Substitutions in a nanobody against formamidopyrimidine-DNA glycosylase

The target was formamidopyrimidine-DNA glycosylase (mutM) from Thermomicrobium roseum.

Target sequence: PELPEVETIRRTLAPVLIGALVIGALRGEHPEDILLDPWPVFARRVRRHRIVALERRGKYLAARFEDGDRLVIHLGMTGELRLSHPATAPGKHCHLALVLRSLRPLPPSLVDQRQRFLLRYLDIRRFGRIALLDQAGWETFTARLGPEPLDPTLDPRALWSRLRERRTAIKAALLDQALLAGIGNIYADEALFQARLHPARRCQTLSLDEVERLLVALRTVLSAAIENAGTTIRDYRDGQGRAGSFQSRLQVYGKPAGTPCPRCGTGLARIRIAGRSSVFCPRCQPLH

Starting nanobody, numbered sequentially along the chain: EVQLVESGGGLVQPGGSLRLSCAASGFTFSWYMMGWFRQAPGQEREFVAAIIMQGQNTSYSDSAEGRFTISRDNAKNTVYLQMNSLKPEDTGVYFCARGRWQASFDGMDVWGQGTQVTVSS

The predicted pose of the binder on its target:
């Protein structure tokens, strides 16, 4: 999950989670692979917290509690947050759950007679992480992240100044969460295609106009992905268990080499940058 | 002092094999995801492989999948990279790294000094 998938999860979980009281936690198969804290510490600290906000920073989801503590979640590659009725079986790869009490009426398919429901964390590959952070910990943690690409106050000139200091490929820079938070392989390829920039372009060679074009392309692609509930290749689901639909709108990501470019018909090319497959159109995205 | 020390690099012919080791000290090894990265001359450091804290699941770059195997031995505080069917494009310095939140390049907080792998005919 990249920024659009995490934001979609935030939006679809928020109406259910905000205002709910955490009354306990349940162990699943391998909580020790997910939690940064030992289970007894986690289970004790999470109790009796009311969720007052559901926030996102880059690819990190944060449930903020009324005392300022946050439950911070990174989904890794295959992490899923699932709302369920307490009587529903957990299924495979469920590593932990929060037991929550709703202050609002919710459908009987989700809550029991005491208004309890579960937020389960499932993760096939267990590369996701969950931790409780206090306010100071959250501030230290987020200080390392770059600006949000969808923040309208982000100045293209400031981004351009940062990129001029780098000699790396632009795609590698886009994947650096310290430069811009939340961009991964899918949306880097899509934005570079839309901006007509070769993924191997060296950052220091980009003009201000090219950086402006790139930032517009990023915002366009990310906003469209959020409007379409994110991209599902295999496993991503929103907070309601539904697949995203943006995969049908992907222009280059994941396409085999030789696939006709949707803009000009030239066979798409594939190279590796920073160990990641990059798909681009060699005619639309020339290396200069 | 937290340290990661790679070993096992060397010169090998195309099609050959090498096994890299990374010895960890100064921290609780089993609390960290571990990864291998590489850097060819004039290139950016790139992801090769990662392994979760208990060793049951792994992730590989496209170029490594099917040829390389990452493993770990938490009793020996060591992570390994078995490299088979080596190609000249695998030439570079191989780095071991630890990560707490992510197994990606930007999620790694401590790096080894690297071990050279050269694949040439």
């Amino acid at each position: 999950p990249e920024l659009p998938e995490v934001e979609t999860i935030r939006r679809t979980l928020a109406p259910v989670l905000i205002g709910a009281l955490v009354i306990g936690a349940l162990r699943g198969e391998h909580p020790e692979d997910i939690l940064l804290d030992p289970w007894p510490v986690f289970a004790r600290r999470v109790r009796r917290h009311r969720i007052v906000a559901l926030e996102r920073r880059g690819k990190y989801l944060a449930a903020r509690f009324e005392d300022g503590d946050r439950l911070v979640i990174h989904l890794g590659m295959t992490g899923e947050l699932r709302l369920s009725h307490p009587a529903t079986a957990p299924g495979k790869h469920c590593h932990l759950a929060l037991v929550l009490r709703s202050l609002r009426p919710l459908p009987p398919s989700l809550v029991d007679q005491r208004q309890r429901f579960l937020l389960r964390y499932l993760d096939i590959r267990r590369f996701g992480r969950i931790a409780l952070l206090d306010q100071a910990g959250w501030e230290t943690f987020t200080a390392r992240l770059g600006p949000e690409p969808l923040d309208p106050t982000l100045d293209p000139r400031a981004l351009w100044s940062r990129l001029r200091e780098r000699r790396t490929a632009i795609k590698a820079a886009l994947l650096d969460q310290a430069l811009l938070a939340g961009i991964g392989n899918i949306y880097a390829d899509e934005a570079l295609f839309q901006a007509r920039l070769h993924p191997a372009r060296r950052c220091q060679t980009l003009s201000l106009d090219e950086v402006e074009r790139l930032l517009v392309a990023l915002r366009t692609v990310l906003s469209a992905a959020i409007e379409n509930a994110g991209t599902t290749i295999r496993d991503y689901r929103d907070g309601q268990g539904r697949a995203g639909s943006f995969q049908s709108r992907l222009q280059v990501y994941g396409k085999p080499a030789g696939t006709p470019c949707p803009r000009c018909g030239t066979g798409l090319a594939r190279i590796r940058i920073a160990g990641r497959s990059s798909v681009f159109c060699p005619r639309c995205q020339p290396l200069h | 002092e937290v340290q990661l020390v790679e070993s096992g690099g060397g010169l090998v012919q195309p099609g050959g094999s090498l096994r890299l080791s990374c010895a960890a000290s100064g921290f609780t090894f089993s609390w960290y995801m571990m990864g291998w990265f590489r850097q060819a001359p004039g290139q950016e450091r790139e992801f090769v492989a990662a392994i979760i804290m208990q060793g049951q699941n792994t992730s590989y770059s496209d170029s490594a999948e099917g040829r390389f195997t990452i493993s770990r031995d938490n009793a020996k505080n060591t992570v390994y990279l078995q490299m088979n069917s080596l190609k000249p494009e695998d030439t570079g310095v191989y780095f071991c790294a630890r990560g707490r939140w992510q197994a990606s390049f930007d999620g790694m907080d401590v790096w080894g000094q690297g071990t050279q792998v050269t694949v040439s005919s």

All structures and binding changes came from a model's prediction of each variant's interface, not from measurement.

1. T58Y replaced a CDR2 threonine whose backbone formed a hydrogen bond with target R125. In the prediction, this mutant seemed to bind far less strongly than its parent, the starting design, and it was dropped. The model could not place the nanobody reliably, so there were no new contacts to interpret. The bulky ring may have disturbed the stretch of backbone that met the target.

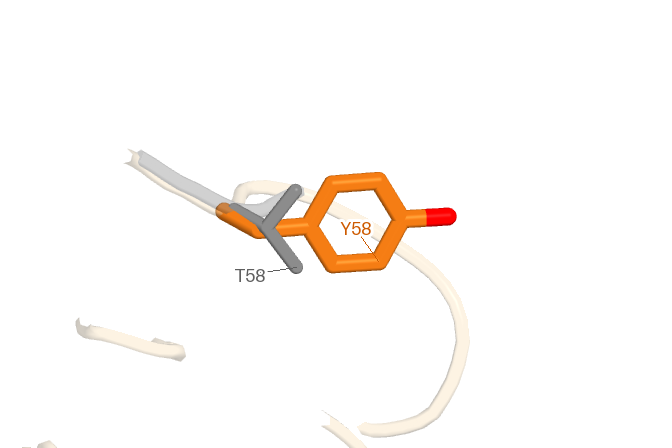
T58Y, with the parent laid onto the new pose, the old side chain gray and the new one orange; target residues, blue in other close-ups, were too distant to draw. Here and below, any dashes link polar atoms that lie close in one sampled model; the text goes by what most predictions agree on, which may be fewer bonds.

2. T58N+D106E altered the same threonine along with a CDR3 aspartate, which hydrogen-bonded to the backbone of target Q177 and lay near the like-charged target D176. Predicted recognition of the target was poorer than in the parent, and neither substitution was kept. Binder N58 retained the backbone bond, while E106 rested against target D176 and bonded to its backbone. Pressing two acidic residues together may have outweighed the polar contacts gained elsewhere, although neither substitution was tested alone.

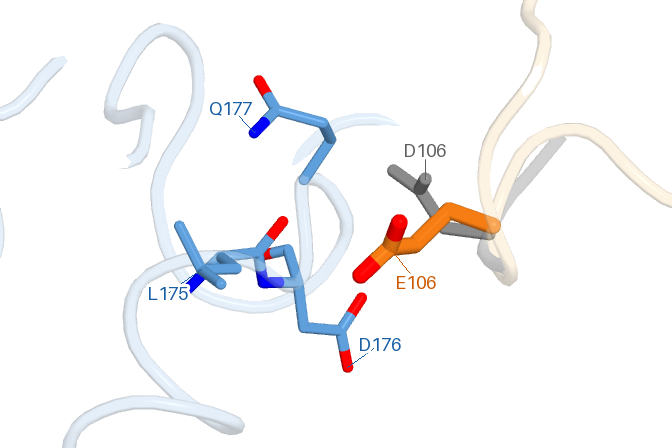
D106E, shown with target L175, D176 and Q177.

3. N57Q+R100Y changed CDR2 and CDR3 together. Binder N57 had touched target R125 and bonded to the backbone of target I124 and R125. Binder R100 had lain against target L36, bonded to that residue's backbone, and used its own backbone to bond to target R129. What the pair produced was much weaker predicted binding, so the parent stayed. No trustworthy arrangement of the complex emerged, and either the longer amide or the rigid ring could have been responsible.

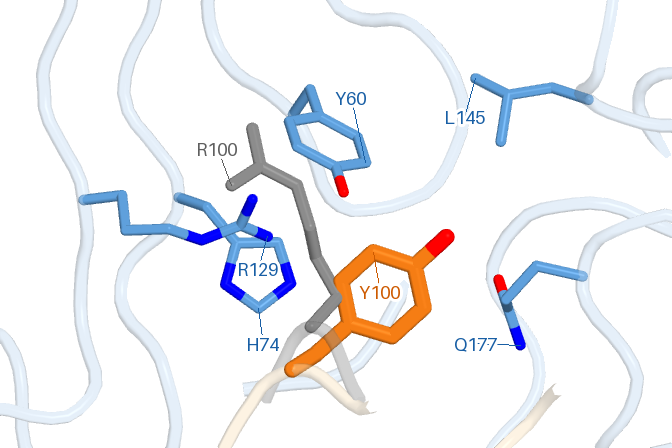
R100Y, with the parent overlaid on the new pose, beside target Y60, H74, R129, L145 and Q177.

4. Q54R+T58S replaced a CDR2 glutamine that touched target D33, together with the threonine bonded to target R125. There was reason to expect stronger binding, and this mutant became the parent. Binder R54 contacted target E32 and D33 and formed a salt bridge with the latter, while S58 preserved the backbone bond. A positive charge beside two acidic helix residues offered a plausible explanation, but the serine's share could not be separated out.

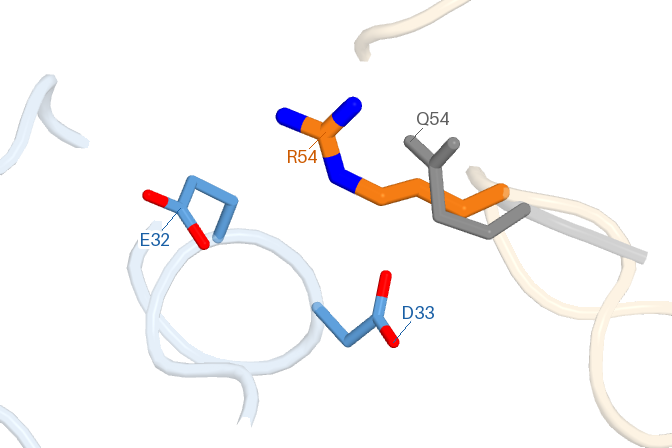
Q54R, shown with target E32 and D33.

5. I51L exchanged a CDR2 isoleucine that only grazed target F127 for its isomer. The modeling suggested that this greatly loosened binding, and isoleucine was retained. The mutant's placement was uncertain, and so slight an original contact did not explain the loss. Moving the side chain's branch point may have upset the internal packing that supported CDR2.

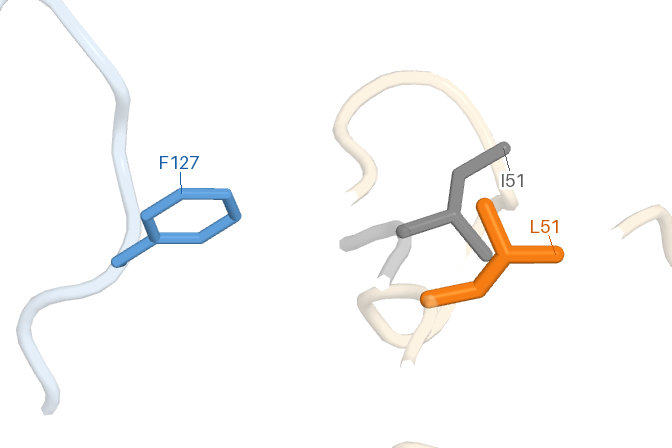
I51L, shown with target F127.

6. S59W put tryptophan in place of a CDR2 serine that hydrogen-bonded to target R125 and touched target F127. This mutant seemed, by computation, to bind far less strongly than the parent and was set aside. The model found no dependable way to dock it. The large indole ring probably needed more room than these target loop residues allowed.

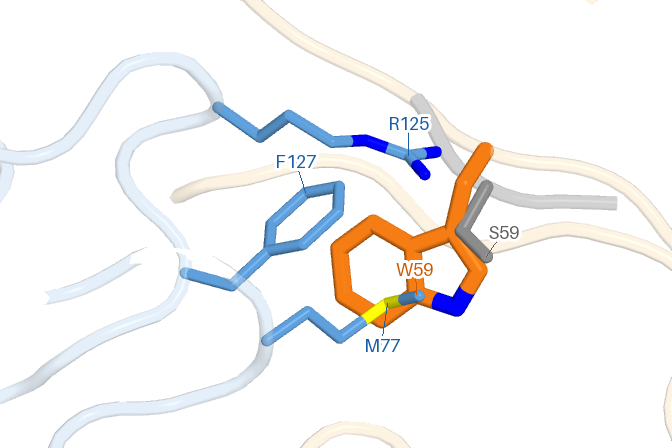
S59W, shown with target M77, R125 and F127.

7. I52Y changed a CDR2 isoleucine nestled against target D33, R126 and F127. Predicted recognition was far poorer than in the parent, so I52 remained. The resulting complex was too uncertain for its contacts to be read. A compact aliphatic side chain may have fitted this surface in a way that a long, flat tyrosine could not.

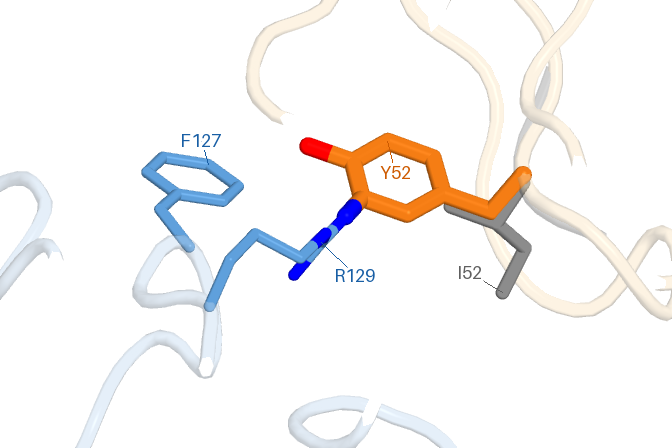
I52Y, with the parent overlaid on the new pose, beside target F127 and R129.

8. S59N returned to the serine that bonded to target R125 and touched target F127. What it produced was tighter predicted binding, and it was carried forward. Binder N59 lacked the hydrogen bond in this model but lay against both M77 and F127 of the target. A modest increase in size probably filled space that could not accommodate tryptophan.

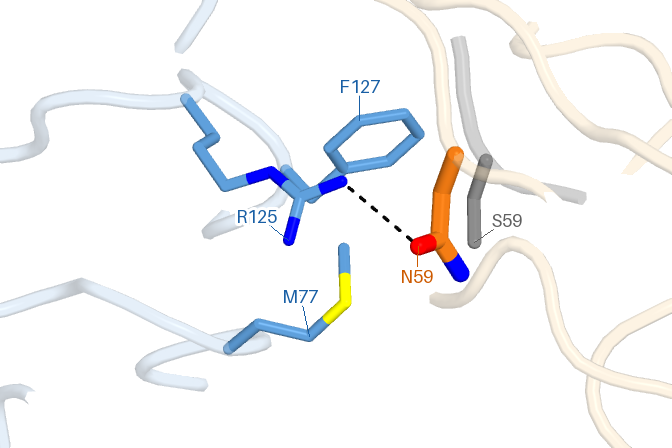
S59N, shown with target M77, R125 and F127.

9. N57A removed the CDR2 amide that rested on target R125 and bonded to its backbone. There was reason to expect binding neither much stronger nor much weaker, and the parent was kept. Binder A57 only brushed target R125, R126 and F127. Elsewhere, binder Q56 gained hydrogen bonds to target H30 and R126, while binder E46 and R100 lost hydrogen bonds. Either these shifts compensated for the missing amide, or asparagine had contributed little overall.

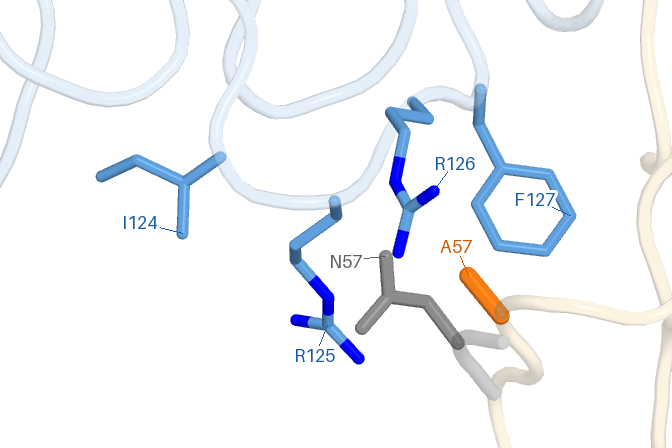
N57A, shown with target I124, R125, R126 and F127.

10. R100S shortened the CDR3 arginine, which lay against target L36 and made a backbone hydrogen bond to target R129 despite their like charges. The modeling suggested much looser binding than in the parent, and the substitution was discarded. No reliable binding orientation was found. Any relief of charge repulsion was apparently outweighed, perhaps by the loss of the long side chain that covered target L36.

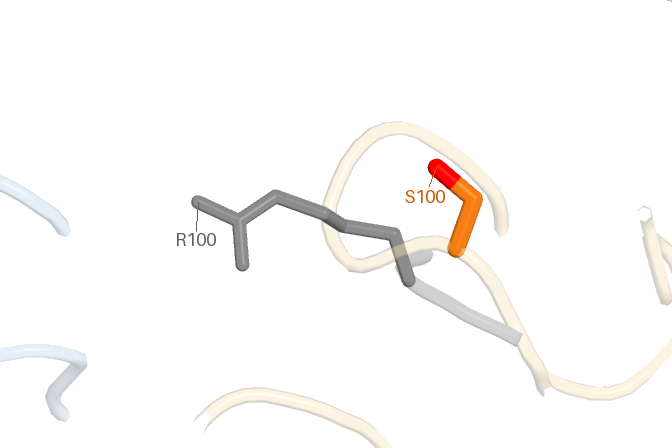
R100S, with the parent overlaid on the new pose and no target residue near enough to draw.

11. N57T placed a branched hydroxyl side chain where asparagine had touched target R125 and bonded to its backbone. The mutant seemed to bind about as strongly as the parent in the prediction, and it was not adopted. Binder T57 reproduced both interactions, with a few contacts shifting elsewhere. Threonine thus appeared to do much the same job as asparagine.

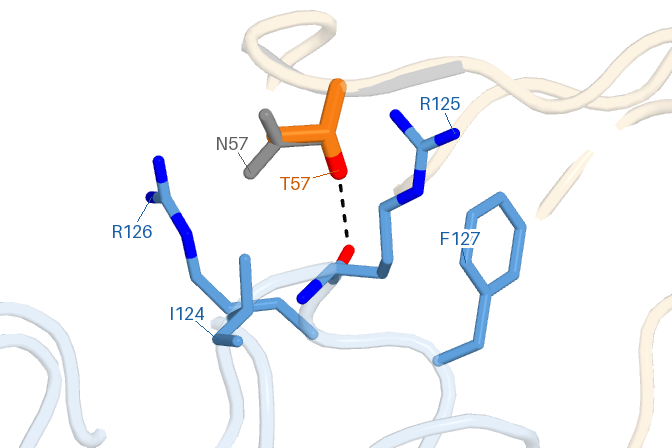
N57T, shown with target I124, R125, R126 and F127.

12. R100M put a long, uncharged side chain in place of the arginine beside target L36 and R129. Predicted recognition was about equal to that of the parent, which was retained. Binder M100 kept both the packing against target L36 and the backbone bond to target R129, while other contacts came and went. Set beside the serine result, this suggested that the position needed length and nonpolar surface more than charge. Flexibility may also have mattered, though tyrosine had been tried only in a pair.

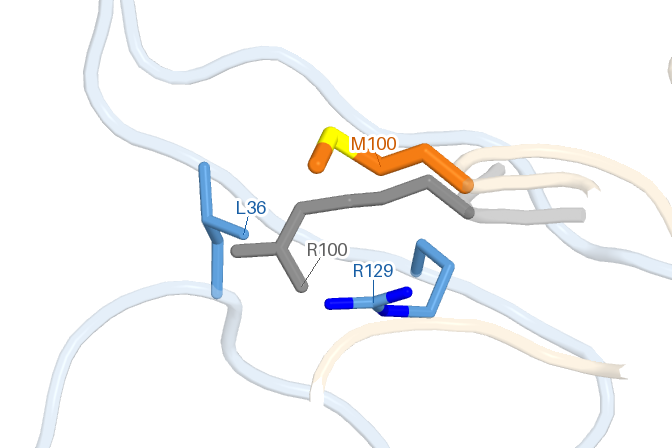
R100M, shown with target L36 and R129.

13. N57S trimmed the asparagine that leaned on target R125 and bonded to its backbone. The substitution produced tighter computed binding and passed into the parent. Binder S57 kept the hydrogen bond without pressing against that arginine. Serine may have offered the bond that alanine lacked with less crowding than asparagine or threonine, although the contacts alone did not explain the gain.

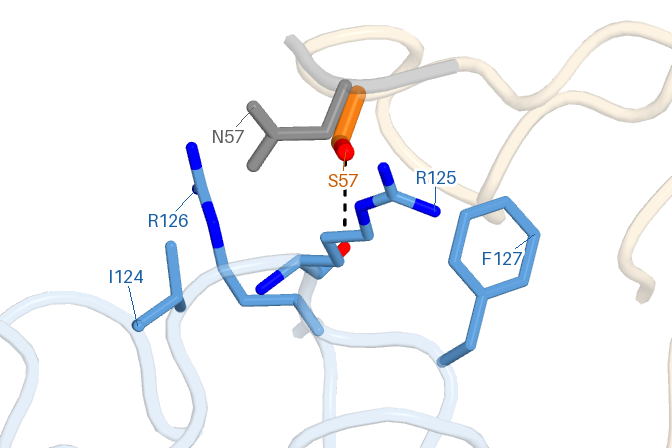
N57S, shown with target I124, R125, R126 and F127.

14. M53H replaced a CDR2 methionine that lay against target D33 and R129. There was reason to expect essentially unchanged binding, and methionine stayed. Binder H53 still touched target D33 and formed hydrogen bonds to target R129 and the backbone of target E32, while binder R100 lost its bond to target L36. The new bonds may only have repaid the lost contacts and the cost of stripping water from a polar ring.

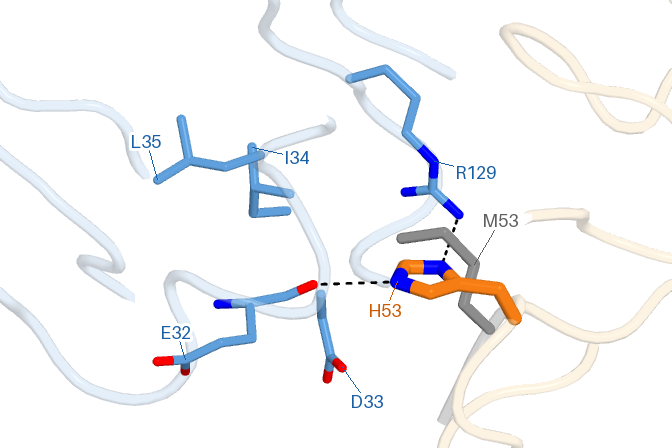
M53H, shown with target E32, D33, I34, L35 and R129.

15. Q56D introduced a negative charge at a CDR2 position that had made only glancing contact with target R126. The modeled complex suggested that this tightened binding relative to the parent, and it was kept. Binder D56 formed a salt bridge with target R126, though it also lay near the acidic target D33. The new charge pair probably outweighed that repulsion. Other contacts shifted too: binder R54 settled against target H30, and framework E46 lost its salt bridge with target R272.

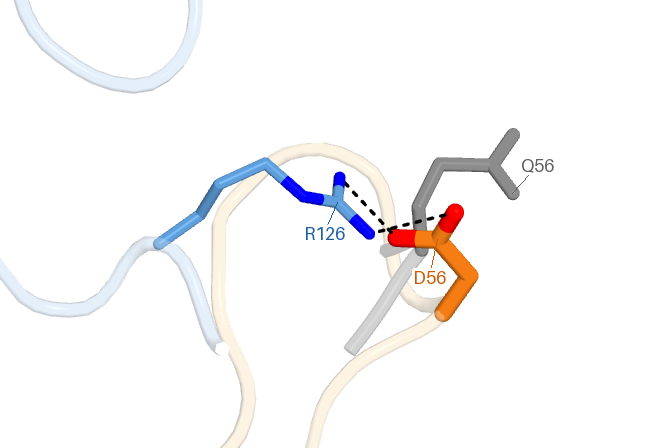
Q56D, shown with target R126.

The best design overall carried Q54R+Q56D+N57S+T58S+S59N, all in CDR2. It was predicted to bind far better than the starting nanobody, and its interface was modeled with confidence.

Final sequence: EVQLVESGGGLVQPGGSLRLSCAASGFTFSWYMMGWFRQAPGQEREFVAAIIMRGDSSNYSDSAEGRFTISRDNAKNTVYLQMNSLKPEDTGVYFCARGRWQASFDGMDVWGQGTQVTVSS

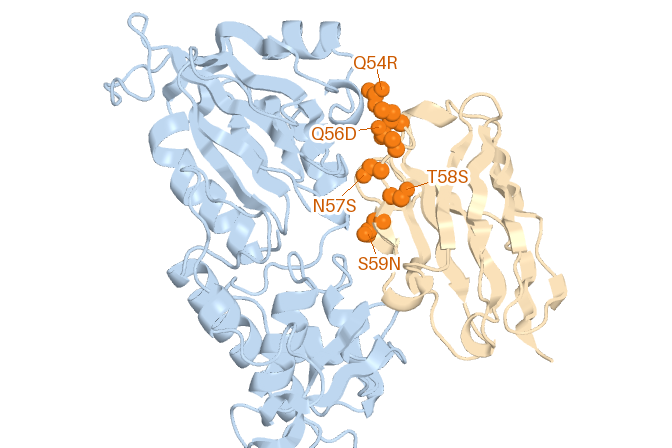
The whole final complex, with the target pale blue, the binder pale orange and the side chains that differed from the start as orange spheres.

The predictions favored a CDR2 that matched the target's local charges, with aspartate at 56 facing target R126 and arginine at 54 facing target D33, the arginine having been introduced only alongside T58S. They also favored small polar residues along the target loop around R125: serine at 57, a backbone hydrogen bond from 58, and asparagine at 59. In the final model, that asparagine touched target M77 and F127 and also bonded to target R125. Isoleucine was preferred at binder positions 51 and 52, methionine or histidine served at 53, and position 100 suited a long, flexible side chain against target L36.

Other binder contacts were present but never varied. W101 sat among target L36, Y60, V72, H74, R129, A131 and F141, Q102 bonded to target Y60, M33 and A103 touched target F127, and framework residues met the target around R272 and G275. The changes to avoid, according to the predictions, were aromatic residues at binder positions 52, 58 and 59, leucine at 51, serine at 100 and, less certainly, a longer acidic side chain at 106 beside target D176.